Minibinder design against a Haematobacter gene transfer agent family protein

The starting design is a 73-residue minibinder that lays its second helix against a gene transfer agent family protein from Haematobacter, with support from its first two strands. All structures and outcomes here are computed predictions, not measurements.

Target sequence: MANSFLGEVKVVANGSTFTLRLDFNAMCAFEDASGGTSSFDLLARYEVGAIRATEMRLLIWAALQHHHPDTTHETAGDVLSADGAILRRLIAAAAPATPEDAKGRRKKQ

Starting design: SDVEVKMKYREGENGPELLFIVRYKGKEFPVFFDLREFEIEDPENLSPEQREFFEENPQYYSVFRIFAYIFAN

Backbone model:
């Protein structure tokens, strides 16, 4: 399992282990690559179940950049194929849904 | 999209805050978000513009919360 205190998630795709991290740099990487989609618009579409396939893949690609800077968009697609819940897991790791989850996740040690 | 958001950080009297500047239906208004509690400030006393926005776009409660967590880490 990824380090839960860092908001990281692991997935095995094509025999390799990938570690995803949805941090501020990942959101910036998404916006830089998106060609006009703000991260606010992206998350709003995610919340209502209307996220576009290419946006989802690009967000996964962005979340791969910290640990796997050489990954391609196609690899991000393979990650999504290996774990259809990966985006939900990643957002939950980065942004706990309840105050108790937030305290347990955001405590400084 | 007919919603535009900018984000600013500030130190408020009661601790750190995020200011989400929302443009919606030709109006621009702030949404204040307490980084200590990770909640929208004064949810019981929303302005008419804020209330209309959240009633029509309830997903933005979650969107702002997600951004706040990502920003803080």
């Amino acid at each position: 399992m990824a380090n839960s205190f860092l908001g990281e998630v692991k997935v095995v795709a094509n025999g390799s282990t990938f570690t995803l991290r949805l941090d501020f740099n990942a959101m910036c990487a998404f916006e830089d690559a998106s060609g006009g989609t703000s991260s606010f618009d992206l998350l709003a579409r995610y919340e209502v179940g209307a996220i576009r396939a290419t946006e989802m893949r690009l967000l996964i690609w962005a979340a791969l950049q910290h640990h796997h800077p050489d990954t391609t968009h196609e690899t991000a697609g393979d990650v999504l194929s290996a774990d259809g819940a990966i985006l939900r897991r990643l957002i939950a790791a980065a942004a706990p849904a309840t105050p108790e989850d937030a305290k347990g996740r955001r405590k400084k040690q | 999209s007919d919603v535009e958001v900018k984000m600013k950080y500030r130190e408020g009297e009661n601790g750190p805050e995020l200011l989400f500047i929302v443009r919606y239906k030709g109006k621009e208004f702030p949404v204040f978000f307490d980084l200590r509690e990770f909640e929208i400030e004064d949810p019981e006393n929303l302005s008419p513009e804020q209330r209309e926005f959240f009633e029509e776009n309830p997903q933005y409660y979650s969107v702002f919360r997600i951004f706040a967590y990502i920003f803080a880490n």

Binder Q59, Y60 and S62 meet the target helix around A44, E47 and V48. Binder V63, F64 and F67 gather around target F40, joined by V5 and F20 from the strands. Binder I66 and Y69 reach the region around target A95, while binder I70 rests against target L22, D23, F24 and M27. All mutations are in the binder, and each mutant is made from, and compared with, the best design so far.

1. F20Y/F71Y/A72L improves the modelled interface, and all three mutations are carried forward. Binder Y20 keeps the contact with target F40, Y71 settles against target F24, which F71 only grazed, and position 72 still has no lasting contact. Binder R65 gains a hydrogen bond to the target P96 backbone, while binder M7 and I70 stop packing against target F24. The closer aromatic contact at 71 may contribute, but no mutation is isolated.

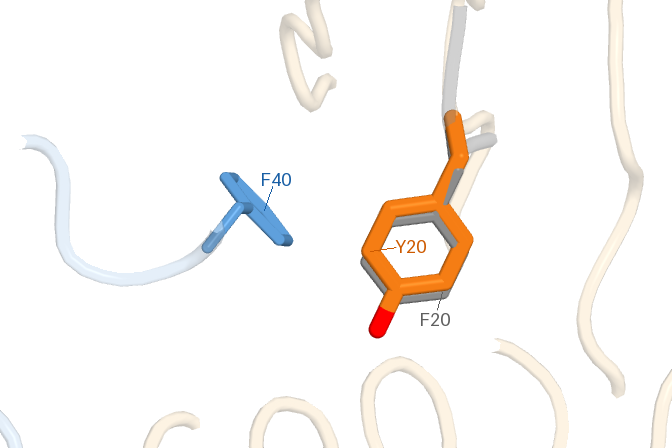
F20Y beside target F40, with the old side chain in gray, the new one in orange and the target in blue. Each close-up shows one of several predicted models, with close polar atoms joined by dashes; the description keeps to bonds found in a majority of the models.

2. Y20F/I70F has a strongly negative predicted effect. The mutant cannot be placed reliably on the target. Y20F removes a hydroxyl beside target F40, and I70F puts a large ring where isoleucine met target L22, D23 and M27. Because the starting design accommodates F20, suspicion falls more on position 70.

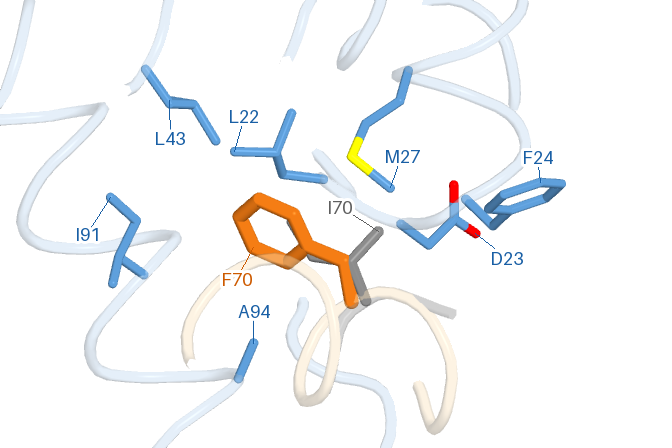
I70F among target L22, D23, F24, M27, L43, I91 and A94.

3. R36D is expected to hurt considerably. This binder loop position has no stable target contact as either arginine or aspartate, so the contacts do not explain the result. Reversing the charge might disturb the loop or the binder's wider electrostatics.

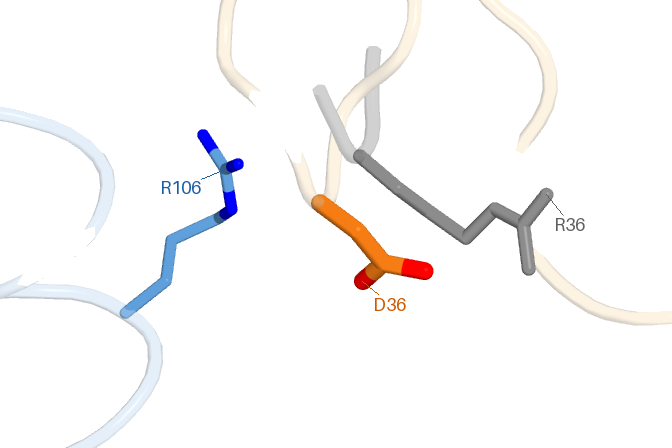
R36D shown with target R106.

4. With V5E/R65L, the modelled interface deteriorates sharply, and no dependable binding arrangement emerges. V5E places a charge where valine touched the ring of target F40. R65L removes the side chain that hydrogen-bonded to the target P96 backbone and lay against target A97. Burying a carboxylate and losing a polar contact are both plausible costs.

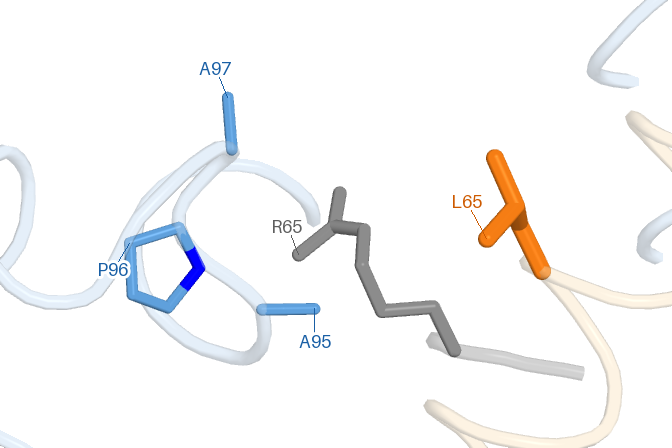
R65L, overlaid on the earlier design's pose, with target A95, P96 and A97.

5. For Q59K/I70F, the predicted effect is strongly negative, and the binder's position becomes uncertain. Q59K adds a positive charge where glutamine met target A44, E47 and V48. I70F now accompanies a large loss with a different partner, which suggests that the site beside target L22 and M27 suits isoleucine better than a rigid ring.

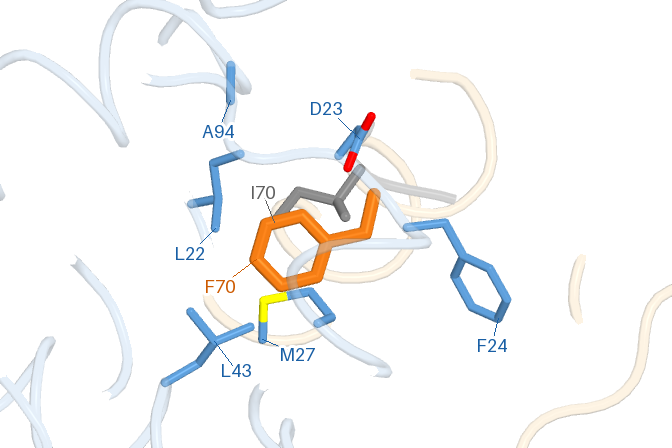
I70F, overlaid on the earlier design's pose, with target L22, D23, F24, M27, L43 and A94.

6. Q59E/F67M is expected to help, and this mutant becomes the best design so far. Binder E59 still lies against target A44, E47 and V48, and binder M67 takes over the contacts with target S39, F40 and L43. The unchanged partners leave the gain unexplained. Flexible methionine may fit this mostly nonpolar patch more easily, but its effect cannot be separated from that of Q59E.

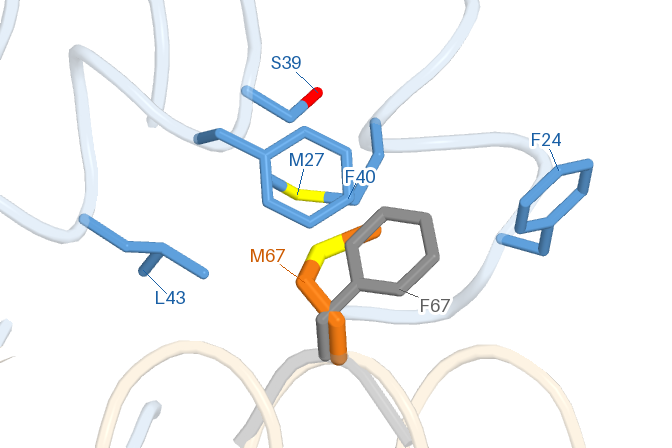
F67M with target F24, M27, S39, F40 and L43.

7. F64H/R65I makes the modelled interface deteriorate severely, leaving no trustworthy placement. F64H puts a smaller, more polar ring where phenylalanine met target F40. R65I, like R65L, substitutes a side chain unable to hydrogen-bond to the target P96 backbone. Either mutation could be responsible.

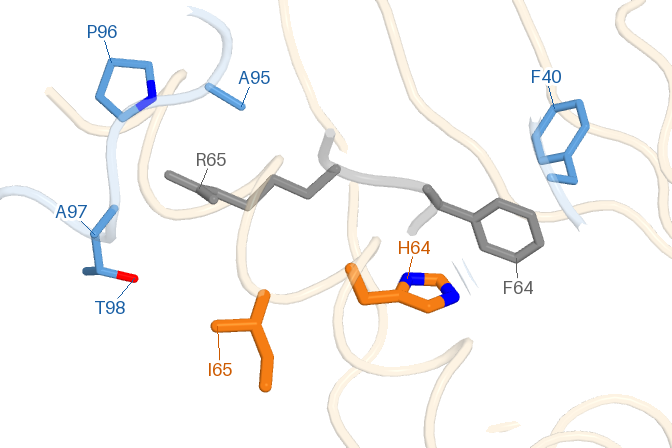
F64H/R65I, superimposed on the earlier design's pose, with target F40, A95, P96, A97 and T98.

8. I66N/I70R is expected to hurt badly, and the mutant has no well-defined position on the target. Binder I66 had covered target L43, I91 and A95, and binder I70 had covered target L22, D23, F24 and M27. An amide and a charged group probably lose favorable interactions with water and gain little from these largely hydrophobic surfaces.

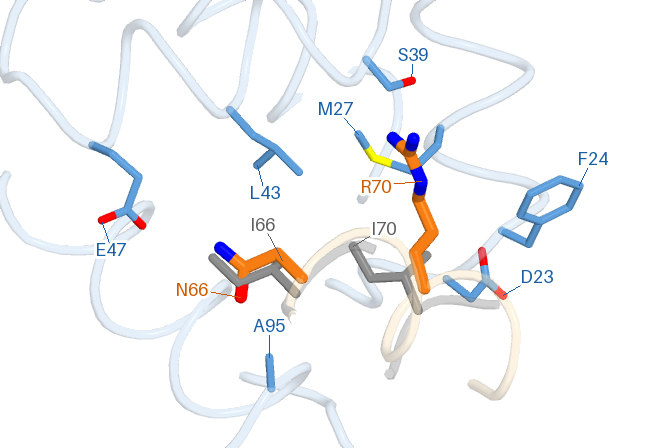
I66N/I70R, superimposed on the earlier design's pose, with target D23, F24, M27, S39, L43, E47 and A95.

9. N73L has a positive predicted effect and is carried forward. The binder's terminal asparagine only brushed target R21, D23 and A94, whereas leucine nestles against target L6, G7, D23 and A94. As the sole mutation, it earns the credit. The likely reason is that a nonpolar side chain extends the packed surface beyond the end of the helix.

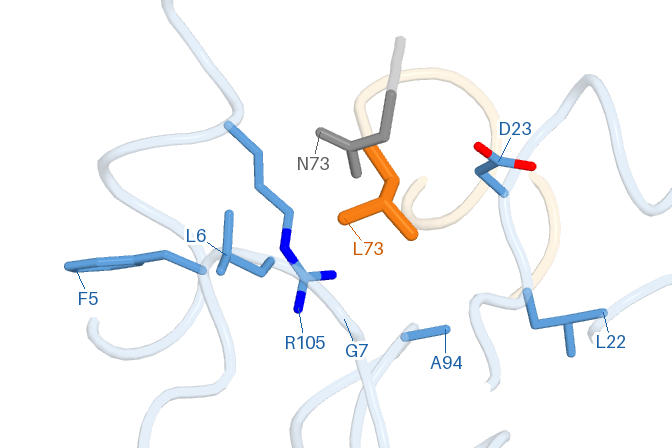
N73L with target F5, L6, G7, L22, D23, A94 and R105.

10. With S1A/M67A/Y71W, the modelled interface deteriorates. Binder A1 loses a faint contact with target D41, A67 keeps target F40 but no longer reaches target S39, and W71 stays on target F24. Binder M7 and I70 lose their packing against target F24, although binder Y69 gains a hydrogen bond to the target P96 backbone. The thinner packing may outweigh that bond.

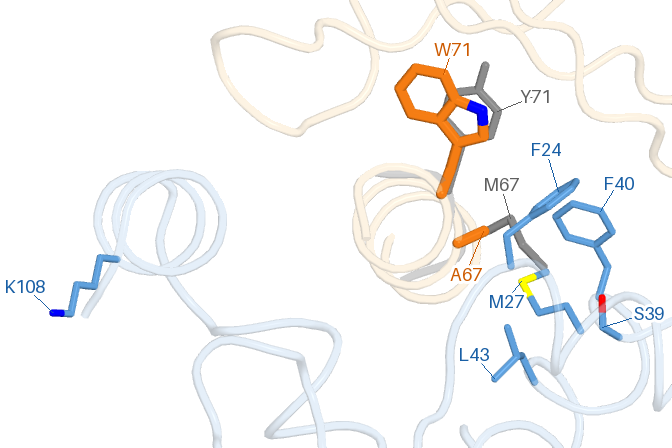
M67A/Y71W with target F24, M27, S39, F40, L43 and K108.

11. L35A/F38W/E59R has a large negative predicted effect. Binder A35, in a loop, makes no consistent contact, W38 on the fourth strand only skims target P96, and R59 keeps target A44 and E47 but loses V48. The binder shifts: its Y69 gains target A94, but its M7 leaves target F24 and its L73 leaves target D23 and A94. Which mutation drives the movement is unclear.

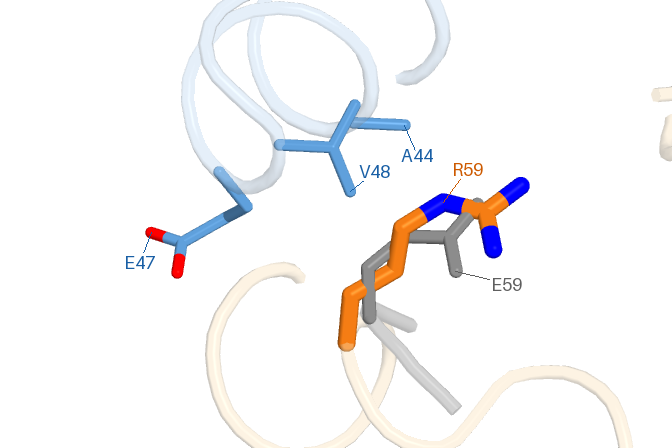
E59R with target A44, E47 and V48.

12. M67F/I70F is expected to hurt substantially. Both rings find extra partners, with binder F67 adding target F24, M27 and L43, and binder F70 adding target L43 and A94. However, binder I66 loses target A95, and binder Y71 loses target F24. The added bulk may keep neighboring side chains from seating, so touching more of the target need not mean fitting it better.

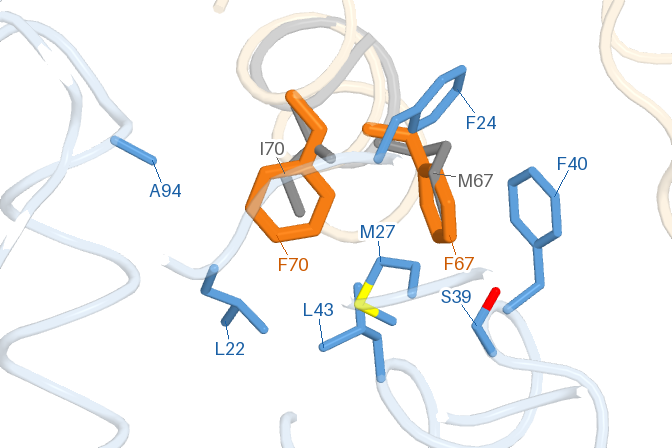
M67F/I70F with target L22, F24, M27, S39, F40, L43 and A94.

13. Under I66S/M67I, the modelled interface deteriorates greatly, and the binder moves on the target. Binder S66 only grazes target L43 and I91 and no longer reaches target A95. Binder I67 keeps target F40 and trades target S39 for L43. Serine is probably too small and polar to replace isoleucine, though branching at 67 may also matter.

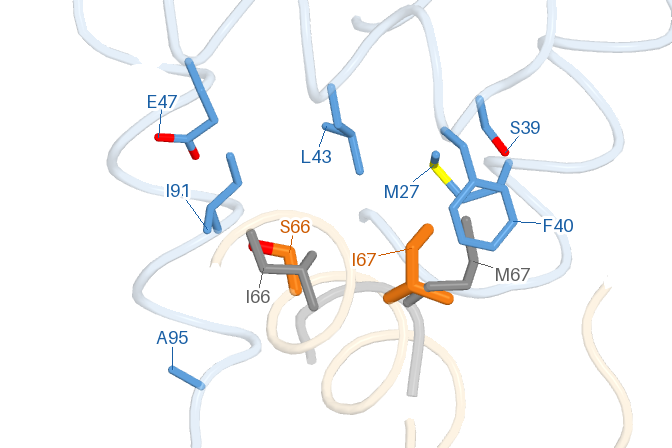
I66S/M67I with target M27, S39, F40, L43, E47, I91 and A95.

14. For M67Y/I70L, the predicted effect is heavily negative. Binder Y67 meets target F24, F40 and L43 but gives up target S39. Binder L70 retains target L22, D23 and M27, and has a backbone-to-backbone hydrogen bond with target F24 but no longer packs against it. The bulky, hydroxyl-bearing ring or leucine's different branching could spoil the fit.

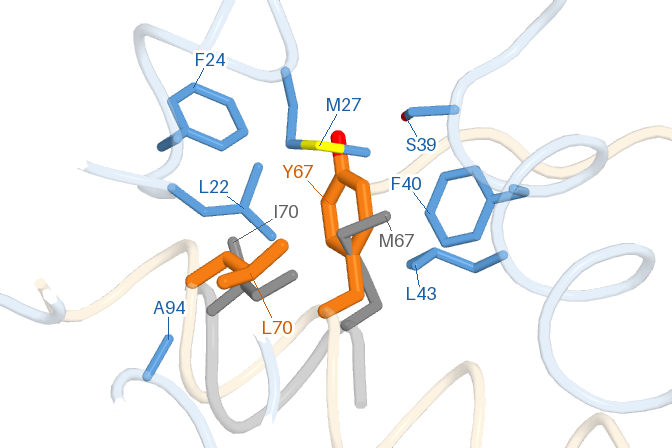
M67Y/I70L with target L22, F24, M27, S39, F40, L43 and A94.

15. V63F/I66F/I70V is expected to hurt severely, and no convincing complex is predicted. Rings replace binder V63 and I66, which both touched target L43, while I70V shortens the side chain beside target M27. All three positions remain hydrophobic, which suggests that size and shape matter here as well as polarity.

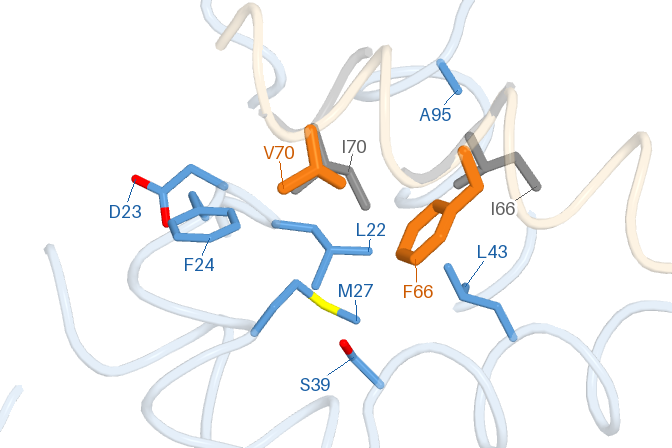
I66F/I70V, laid over the earlier design's pose, with target L22, D23, F24, M27, S39, L43 and A95.

16. F38Q/F64W causes a steep deterioration of the modelled interface, with the binder's placement left unresolved. Tryptophan may be too large for the space binder F64 occupied beside target F40. Binder F38 had no persistent target contact, so any cost of glutamine there may come through the binder's own fold.

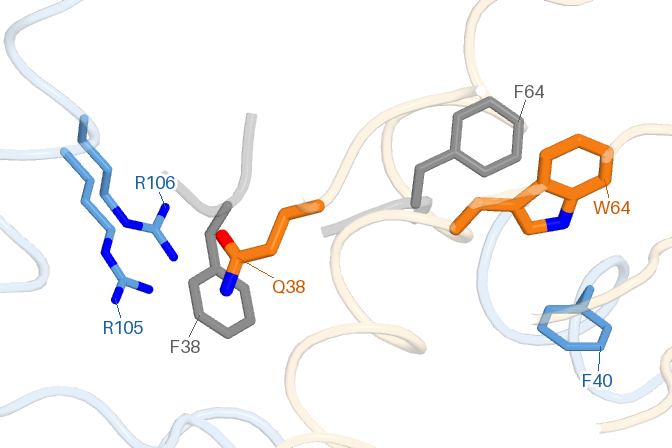
F38Q/F64W with target F40, R105 and R106.

17. Y20F/I66V/M67F has a strongly negative predicted effect. Binder F20 stays on target F40, and binder F67 adds target M27 and L43. The shorter V66 keeps target L43 but loses target I91 and A95. This suggests that isoleucine's reach between the two target helices matters, although the accompanying returns to phenylalanine may share the blame.

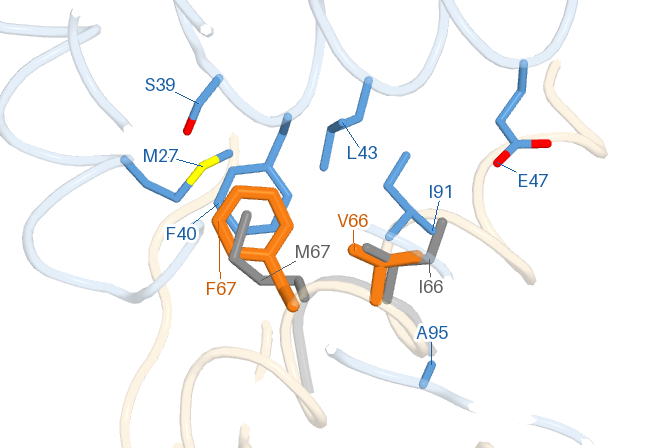
I66V/M67F with target M27, S39, F40, L43, E47, I91 and A95.

18. With L35Y/I70K/L73M, the modelled interface deteriorates sharply. Binder K70 hydrogen-bonds to the backbones of target L22 and L90 but stops packing against target F24 and M27. Binder M73 loses target L6 and G7, and Y35 has no stable contact. The binder also shifts, and its I66 leaves target A95. The new hydrogen bonds apparently cannot replace the lost nonpolar packing.

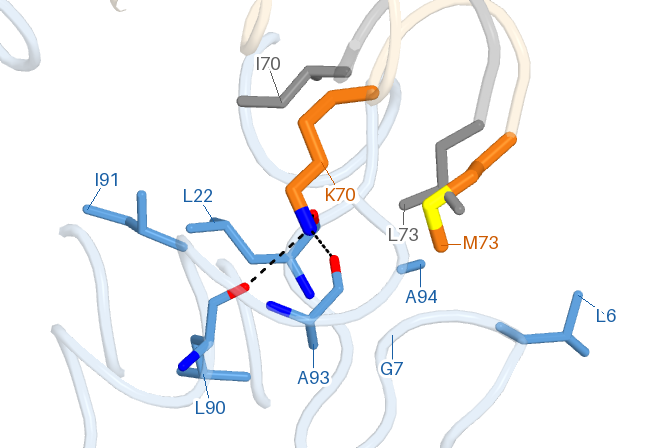
I70K/L73M with target L6, G7, L22, L90, I91, A93 and A94.

19. R36I/V63M/L73I is expected to hurt greatly, and the mutant cannot be positioned with confidence. V63M lengthens a side chain that sat against target F40, L43 and A44, while L73I moves the branch point of the residue beside target L6 and A94. R36I removes the same loop arginine as R36D. Any of these could contribute.

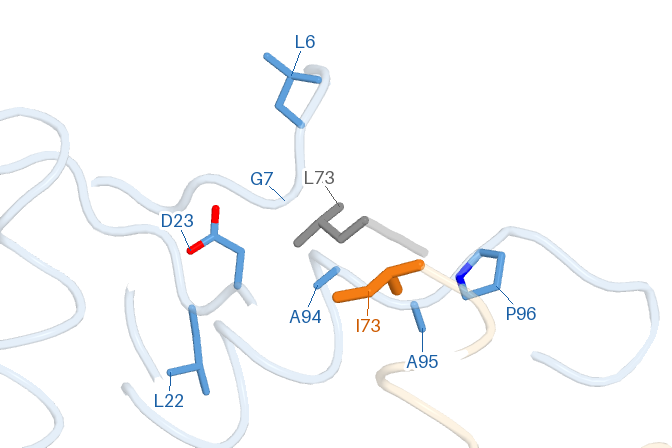
L73I with target L6, G7, L22, D23, A94, A95 and P96.

The best design overall is mutant 9, which carries F20Y/Q59E/F67M/F71Y/A72L/N73L. Its modelled interface is far better than that of the starting design and is predicted with confidence.

Final design: SDVEVKMKYREGENGPELLYIVRYKGKEFPVFFDLREFEIEDPENLSPEQREFFEENPEYYSVFRIMAYIYLL

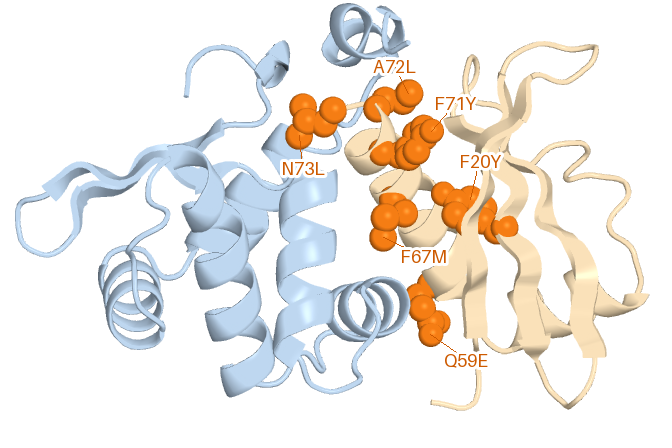
The whole final complex, with the target in pale blue, the binder in pale orange and side chains that differ from the start as orange spheres.

The predictions favor a binder helix with a closely fitted hydrophobic face. Its center is nonaromatic: V63 against target F40, L43 and A44, I66 spanning target L43, I91 and A95, M67 on target S39 and F40, and I70 against target L22, D23, F24 and M27. Around it, binder V5, M7, Y20 and F64 surround target F40, binder Y71 covers target F24, and binder Y69 covers target A95 and P96. At one end, polar binder residues E59 and S62 meet target E47, with the serine forming a hydrogen bond. At the other, leucine at 73 reaches target L6, G7, D23 and A94, the only gain traced to a single mutation.

The predictions also favor keeping binder R36, despite its lack of a stable target contact. They disfavor mutants with polar or charged residues at binder positions 5, 66 or 70, added bulk at 63, 64, 66 or 70, shortened side chains at 66, 67 or 70, or a nonpolar replacement for R65. These last cautions come from combined mutations, so they describe a pattern more firmly than the cost of any single change.